# Fitting a minibinder to a Copia-like N-terminal domain

How can a small protein cover an oily helical patch while also satisfying the charged side chains and polar loops around it? Burying nonpolar surface is favorable, but polar groups that give up water need new partners. This is the problem posed by a retrotransposon Copia-like N-terminal domain-containing protein from the NPAAA clade, of which the sequence here may be one domain.

Target: MAAPNNNSNLKELMEFNTNSHLPIKLSGTNYSAWYKQCSALLIASDLEGFVTGTKKCPPATIVTGETTSPNPDHSLWIRQDKLIYLALLGSYDSEARSVIATSDMSYDAWTSLARAFSN

Starting binder: SLKLVIELDIPGKNLEDVYVVLKDLVKFIEEEKELGVEVEAFVSILFEDEETGEEKEVELDSKEAEKMVELLKEKGKDSSSIEEFEEIIEEVKN

Predicted complex (target, then binder):
Amino acid sequence: MAAPNNNSNLKELMEFNTNSHLPIKLSGTNYSAWYKQCSALLIASDLEGFVTGTKKCPPATIVTGETTSPNPDHSLWIRQDKLIYLALLGSYDSEARSVIATSDMSYDAWTSLARAFSN
Amino acid sequence: SLKLVIELDIPGKNLEDVYVVLKDLVKFIEEEKELGVEVEAFVSILFEDEETGEEKEVELDSKEAEKMVELLKEKGKDSSSIEEFEEIIEEVKN
Repeated sequence: MAAPNNNSNLKELMEFNTNSHLPIKLSGTNYSAWYKQCSALLIASDLEGFVTGTKKCPPATIVTGETTSPNPDHSLWIRQDKLIYLALLGSYDSEARSVIATSDMSYDAWTSLARAFSN
Repeated sequence: SLKLVIELDIPGKNLEDVYVVLKDLVKFIEEEKELGVEVEAFVSILFEDEETGEEKEVELDSKEAEKMVELLKEKGKDSSSIEEFEEIIEEVKN
């Protein structure tokens, strides 16, 4: 679907892979170092809002007059969040993966890791 | 028409570690294909046997990742043995 979008910057997925760009894997003793490096990468890619929760998922539908149609910004947001989640899942050892495996979204995974490993 | 390339490195100390990541990757690939997106995945698994310190690194493409997910569902994921990891990989690659 090629609906017009007033903000063309929202139509592209940003690839994100912490394993390729960050040599540090999360462990029980290096959370602060990992957090700083991963945060810096997310900020550089303009993706930090996904893990902090400040970039909210757009509505699934758009209403124009009396017509309801799918919102492409929602689909893009979901796909972007899934890529970030996969990168987070791949950057950890088995203990950290157990913590985030019950999460469906990057915000929940990020928050659960902070709770489990920062203290 | 849109092509997405995914590169993913997976450190693992047991088959469950690897399965968790591969399962979600394969699901993501399937969902993107339903949207008409061509997806290419390059996965590097570094498996470490913590008892012996032995490590094995293997590269998988998306079809091999899919096969590995199915094999792990069938045979089980409750192993930290590098020998069992290598047996799974041999079957994936054949």

Every structure and outcome here is computed, and none comes from a binding experiment.

The starting binder has 94 residues. Its first helix lies against target K82, L83, L86 and L89, with R79 at one end and R97 at the other, and its first strand runs beside the target loop around E15 and N17. All swaps are in the binder. Each design is built from and compared with the current lead, which at first is the starting binder.

## The first helix and its neighboring strand

What happens with D to E at position 9, D to N at 24, E to F at 32 and L to V at 35?

Prediction: The design scores far below the current lead, and the model cannot place it reliably. In the lead's helix, D24 rests against target L89, E32 forms a salt bridge with target R79, and L35 also touches that arginine. Phenylalanine cannot supply the charge and valine has less reach, so disruption near R79 is plausible, though no swap can be singled out.

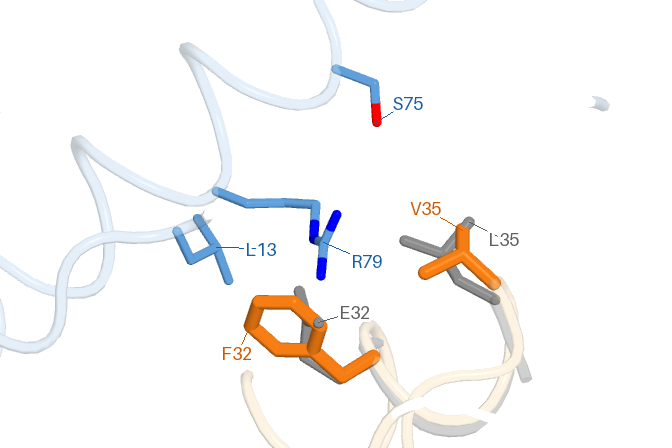
E to F at 32 and L to V at 35, overlaid on the earlier pose near target L13, S75 and R79, with old side chains gray, new ones orange and target residues blue. Throughout, dashed lines are the polar contacts of just the one model drawn; the text follows the consensus of the predictions, so the two can differ.

What does D to T at position 17 do?

Prediction: It is expected to hurt, and the binder's placement becomes uncertain. Binder D17, in the first helix, touches target S94 and makes a backbone hydrogen bond with target R97. Threonine removes a negative charge near that arginine and is less comfortable in a helix, either of which could matter.

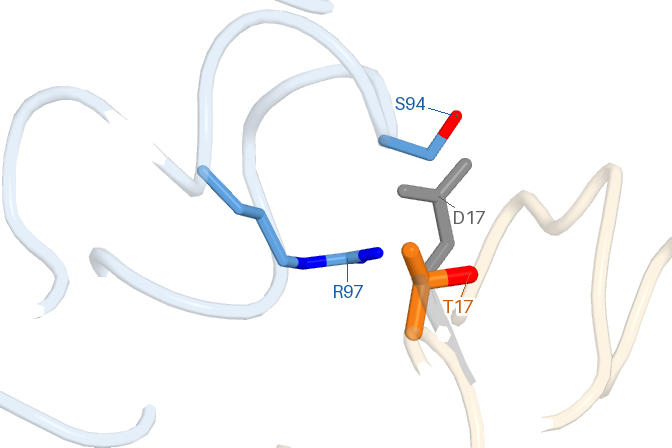
D to T at position 17, with target S94 and R97.

How does D to E at position 9 fare alone?

Prediction: The design scores about level with the current lead, which stays. On the first strand, D9 only grazes target N19, K25 and G90. The longer glutamate forms a salt bridge with K25, and binder E7 settles against target N17. An exposed ion pair competes with water, which may explain why it earns nothing overall.

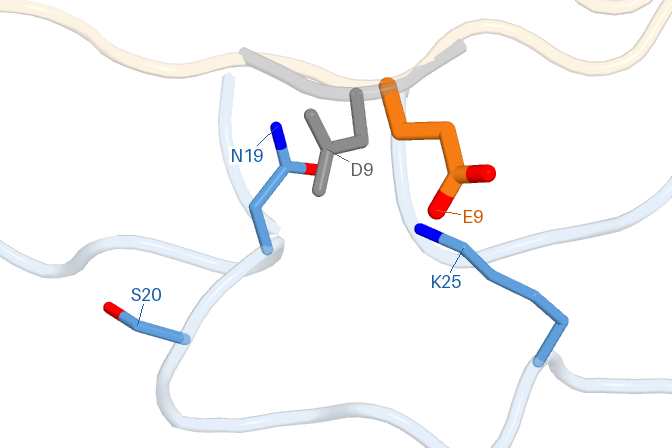
D to E at position 9, with target N19, S20 and K25.

What about L to I at position 4, D to E at 9, E to R at 31 and L to F at 35?

Prediction: The design is much less likely to bind, by the model, and has no dependable pose. In the lead, L4 meets target E15, L35 meets target R79, and E31 pairs with target K82. Arginine at 31 would put like charges together, a reasonable suspect. The swap at 9 is neutral alone, but the others remain untested separately.

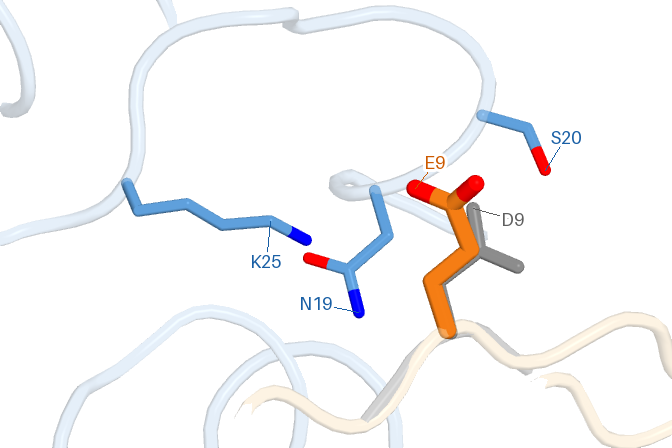
D to E at position 9, overlaid on the earlier pose near target N19, S20 and K25.

## The strand edge and the middle of the helix

What follows from E to D at position 7?

Prediction: The modelled interface improves, and this design becomes the current lead. Binder E7, on the first strand, only brushes target N17 and S20. Aspartate sits against N17 and hydrogen-bonds to target N19. The charge is unchanged, so the shorter side chain probably holds its carboxylate at a better distance from the loop.

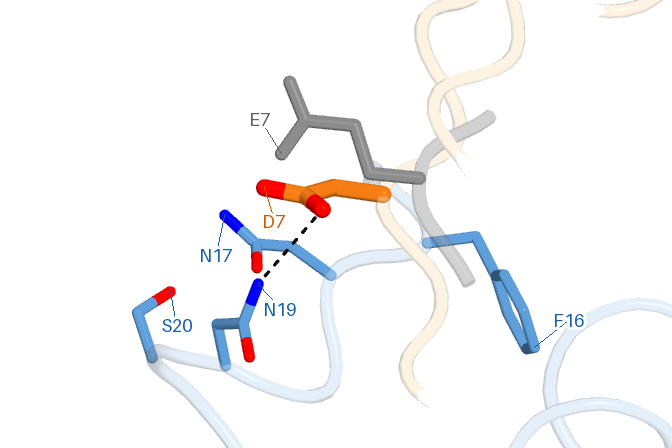
E to D at position 7, with target F16, N17, N19 and S20.

How does V to Y at position 21 compare?

Prediction: It is expected to hurt badly. Binder V21, in the first helix, contacts target L89 and R97. Tyrosine lies over target L86, L89 and G90 and hydrogen-bonds to the backbone of L86, while binder D7 trades its hydrogen bond to target N19 for one to N17. The large ring may displace the strand, but the contacts do not explain so large a drop.

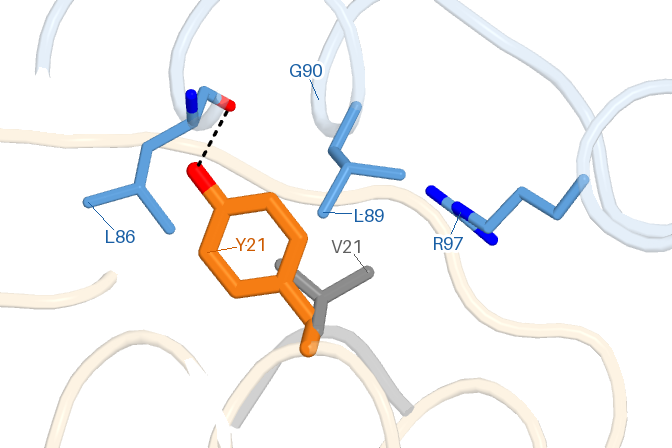
V to Y at position 21, with target L86, L89, G90 and R97.

What results from D to S at position 9, P to Q at 11, V to Y at 21 and V to F at 37?

Prediction: The design scores far above the current lead and replaces it, carrying all these swaps forward. Binder S9 keeps contact with target N19 but leaves K25. Binder Q11 retains proline's backbone bond with target R97 and adds hydrogen bonds to the backbones of target L26, G90 and S91. Unlike proline, glutamine has both a backbone NH and a side-chain amide to offer.

Binder Y21 again covers target L86, L89 and G90. On the second strand, F37 reaches target L10 and E12, where valine merely skims R79. The first strand also gains backbone bonds, from V5 to target N17 and from D7 to target N19. No single swap can take the credit, but a tyrosine that is costly alone is evidently compatible with this new setting.

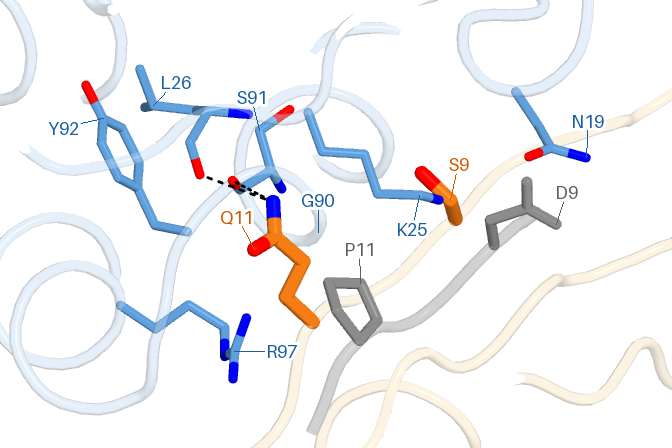
P to Q at 11 and D to S at 9, with target N19, K25, L26, G90, S91 and R97.

What comes of K to P at position 3, Q to S at 11, L to D at 35 and E to D at 57?

Prediction: The modelled interface deteriorates sharply. Serine at 11 keeps only the backbone bond with target R97. Binder D35 loses leucine's contacts with target L10 and R79, and D57, on the third strand, loses the salt bridge to target K25. Position 3 stays marginal beside target E15, but binder V5 and D7 lose their backbone bonds to target N17. Proline may distort the strand, although these losses cannot be weighed separately.

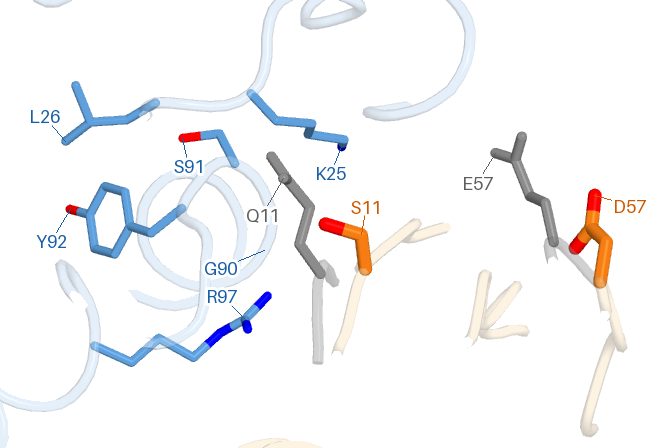
Q to S at 11 and E to D at 57, with target K25, L26, G90, S91 and R97.

## The nonpolar center and its polar rim

What is the effect of F to V at position 28 with E to D at 57?

Prediction: Binding is predicted to be much less likely, with no settled pose. Binder F28 reaches from the first helix to target L13, K82, L83 and L86, a space valine is probably too small to fill. Shortening E57 may also break its pairing with target K25, so the ring's share is uncertain.

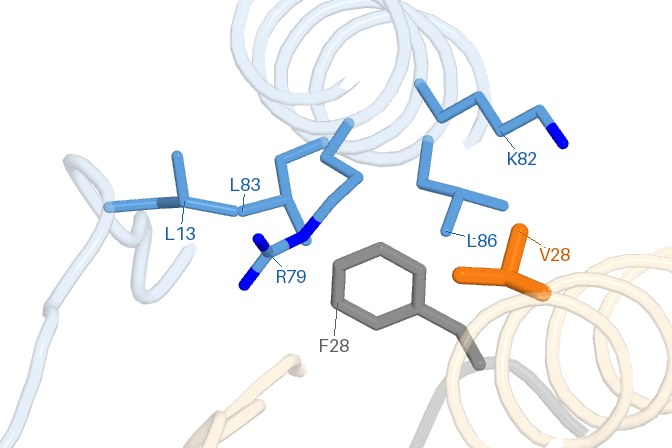
F to V at position 28, with target L13, R79, K82, L83 and L86.

How do D to M at position 17, F to A at 28, E to K at 34 and F to I at 37 fare together?

Prediction: They score far below the current lead, and no reliable complex emerges. Methionine cannot reproduce binder D17's hydrogen bond to target S94 or its salt bridge to R97. The swaps also remove the central ring at 28 and the ring facing target L10 and E12. Binder E34 has no lasting target contact, so the other positions offer the readier explanations.

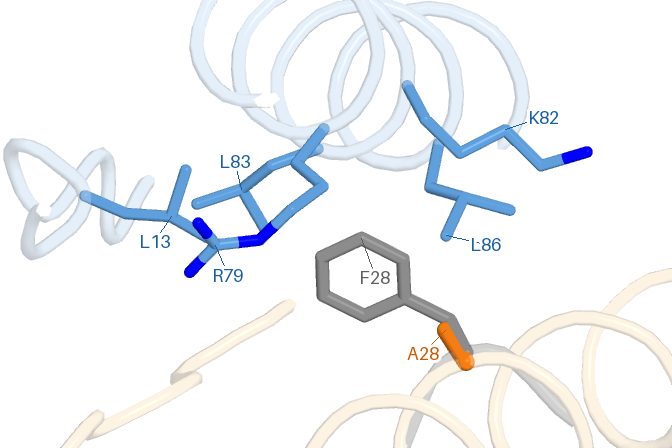
F to A at position 28, overlaid on the earlier pose near target L13, K82, L83 and L86.

What happens with V to I at position 5 and Y to V at 21?

Prediction: The pair is expected to hurt greatly. Binder V5 makes backbone bonds with target E15 and N17, whereas isoleucine hardly meets E15. Valine at 21 returns to target L89 and R97, giving up L86 and G90. Binder D7 loses its bonds to target N17 and S20 and its backbone pairing with N19, despite small gains elsewhere. Either swap could be shifting the strand.

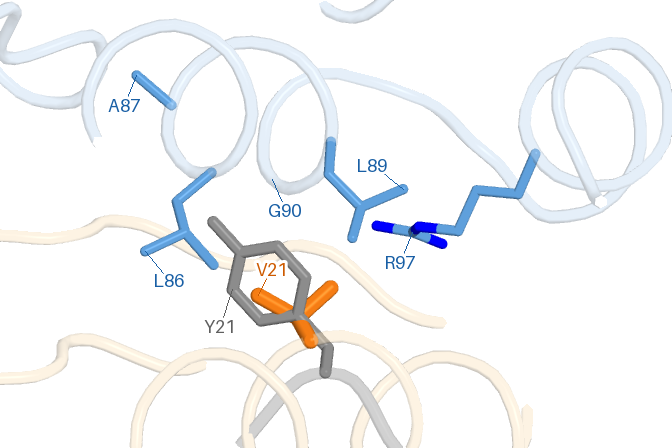
Y to V at position 21, with target L86, A87, L89, G90 and R97.

And V to Y at position 5 with G to K at 12?

Prediction: The design falls far below the current lead and cannot be docked with confidence. Tyrosine adds bulk where binder V5 pairs with the backbone of target E15 and N17. Lysine puts a positive charge near target R97, which binder G12 only skirts, and restricts a flexible backbone. Either could be responsible.

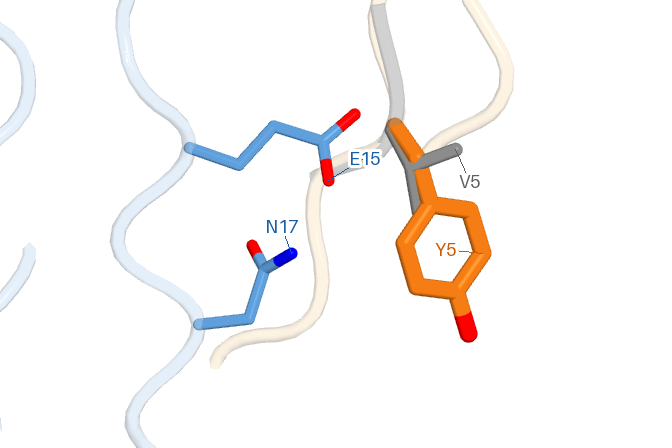
V to Y at position 5, overlaid on the earlier pose near target E15 and N17.

What about L to F at position 4, F to A at 28, S to P at 44 and E to K at 57?

Prediction: The model rates binding far less likely and leaves the placement unresolved. In the lead, L4 and F28 both contact target L13, S44 hydrogen-bonds to target N19, and E57 pairs with target K25. The swaps reshape that nonpolar cluster, put proline into the second strand and set lysine against lysine. Any of these could contribute.

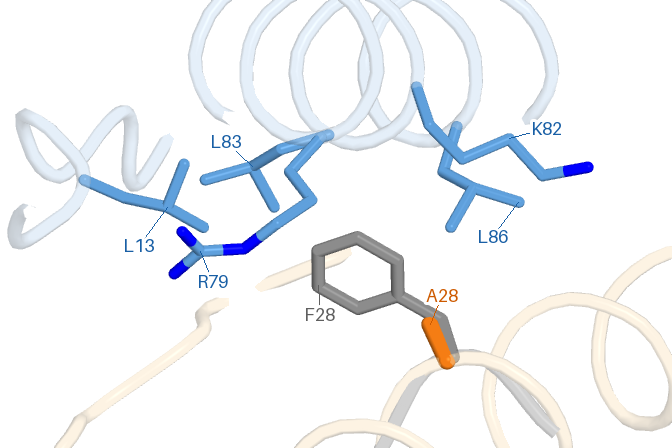
F to A at position 28, overlaid on the earlier pose near target L13, K82, L83 and L86.

## Around target L86 and along the flanks

What do L to V at position 25 and I to D at 89 do?

Prediction: The modelled interface improves, and both swaps enter the current lead. In the first helix, L25 makes only glancing contact with target L86, while the smaller valine nestles against it. Binder position 89, in the third helix, has no stable target contact before or after. Binder S9 gains a hydrogen bond to target K25, and Q11 moves against target D93, losing its bonds to L26 and S91. Binder L8 leaves target L86. A closer helix fit is plausible, but an indirect effect from position 89 is also possible.

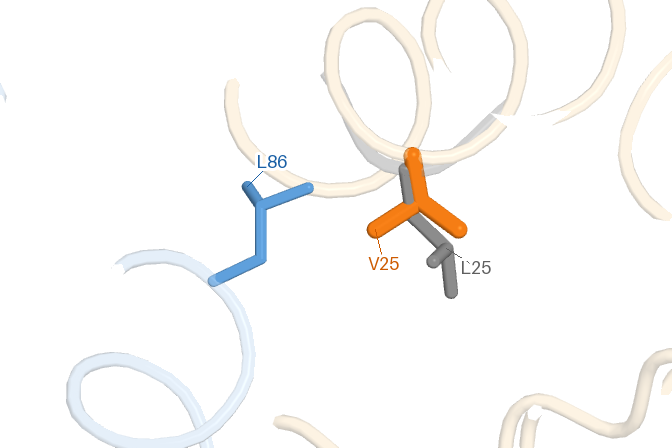
L to V at position 25, with target L86.

How do I to T at position 10 and Q to R at 11 compare?

Prediction: The design scores well below the current lead, a large setback. Binder I10 leans on target R97, and threonine instead hydrogen-bonds to R97 and the backbone of G90. Arginine at 11 abandons target D93 and R97 to lie against K25, another positive residue. Binder V5 and D7 also lose bonds to target N17 and S20, respectively. The new hydrogen bonds apparently do not make up for the rearrangement.

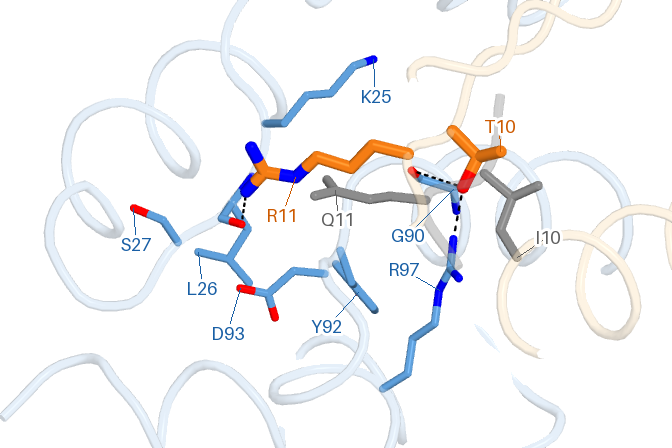
Q to R at 11 and I to T at 10, with target K25, G90, D93 and R97.

What does F to E at position 37 bring?

Prediction: It is expected to hurt. Binder F37 spans target L10, E12 and R79, while glutamate keeps only R79, through a salt bridge. Binder L2 also loses touch with target E12, and binder D7 and Q11 lose contacts farther away. Broad coverage by a ring seems worth more here than an ion pair.

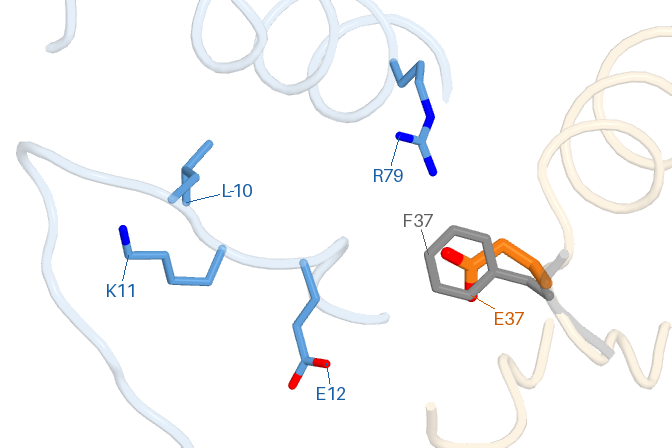
F to E at position 37, with target L10, K11, E12 and R79.

What follows from L to A at position 8 with E to A at 34?

Prediction: The design is far less likely to bind, by the model, which finds no trustworthy pose. Binder L8 extends from the first strand to target A87, whereas E34 has no persistent target partner. A cavity at position 8 is the likelier cause, although the swaps are not tested apart.

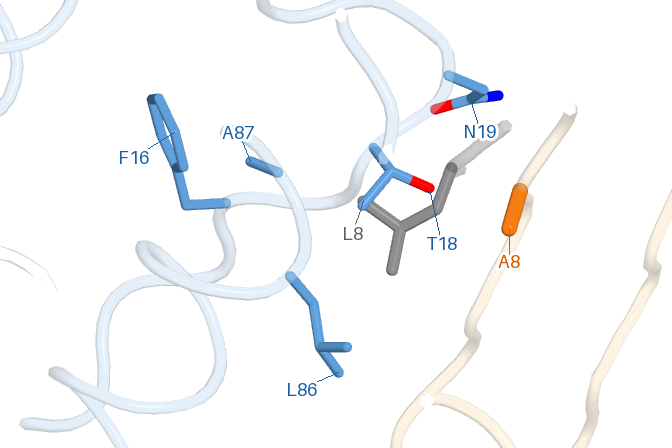
L to A at position 8, with target F16, T18, N19, L86 and A87.

## The whole interface

The best design overall carries E to D at position 7, D to S at 9, P to Q at 11, V to Y at 21, L to V at 25, V to F at 37 and I to D at 89. It scores far above the starting binder, and its interface is predicted with confidence.

Final binder: SLKLVIDLSIQGKNLEDVYVYLKDVVKFIEEEKELGFEVEAFVSILFEDEETGEEKEVELDSKEAEKMVELLKEKGKDSSSIEEFEEIDEEVKN

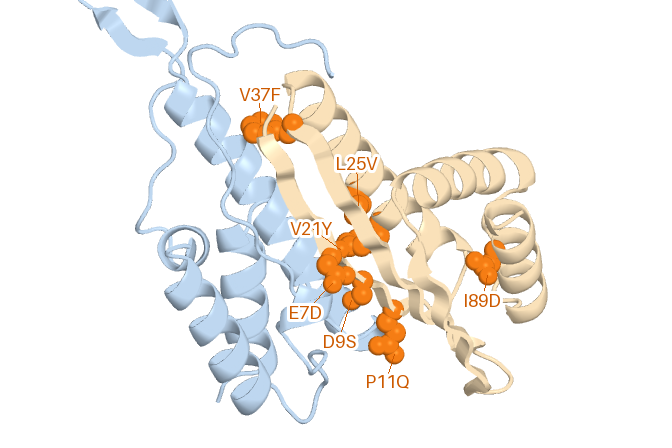
The whole final complex, with the target pale blue, the binder pale orange and side chains that differ from the start as orange spheres.

## What this target wants

The predictions favor a binder strand paired with the target loop from E15 to N19, using V5 and a short acidic side chain at 7. Further along, they favor a leucine-sized group at 8 against target A87, with S9, I10 and Q11 following the surface toward target R97.

On the binder helix, they favor a large ring at 28 over target L13, K82, L83 and L86, and compact V25 beside L86. Y21 suits the surface around target G90, but only in combination with other swaps. Binder L35 and F37 cover the flank at target L10 and R79, while acidic D17 and E32 meet target R97 and R79. Positions 7, 17 and 37 have direct support from single swaps, and most other preferences are inferred from combinations.

The predictions argue against shrinking the nonpolar anchors, putting proline into the strands, and placing positive charges beside the target's lysines and arginines. They also discourage trading broad packing for an extra salt bridge or hydrogen bond, especially when the strand's pairing suffers.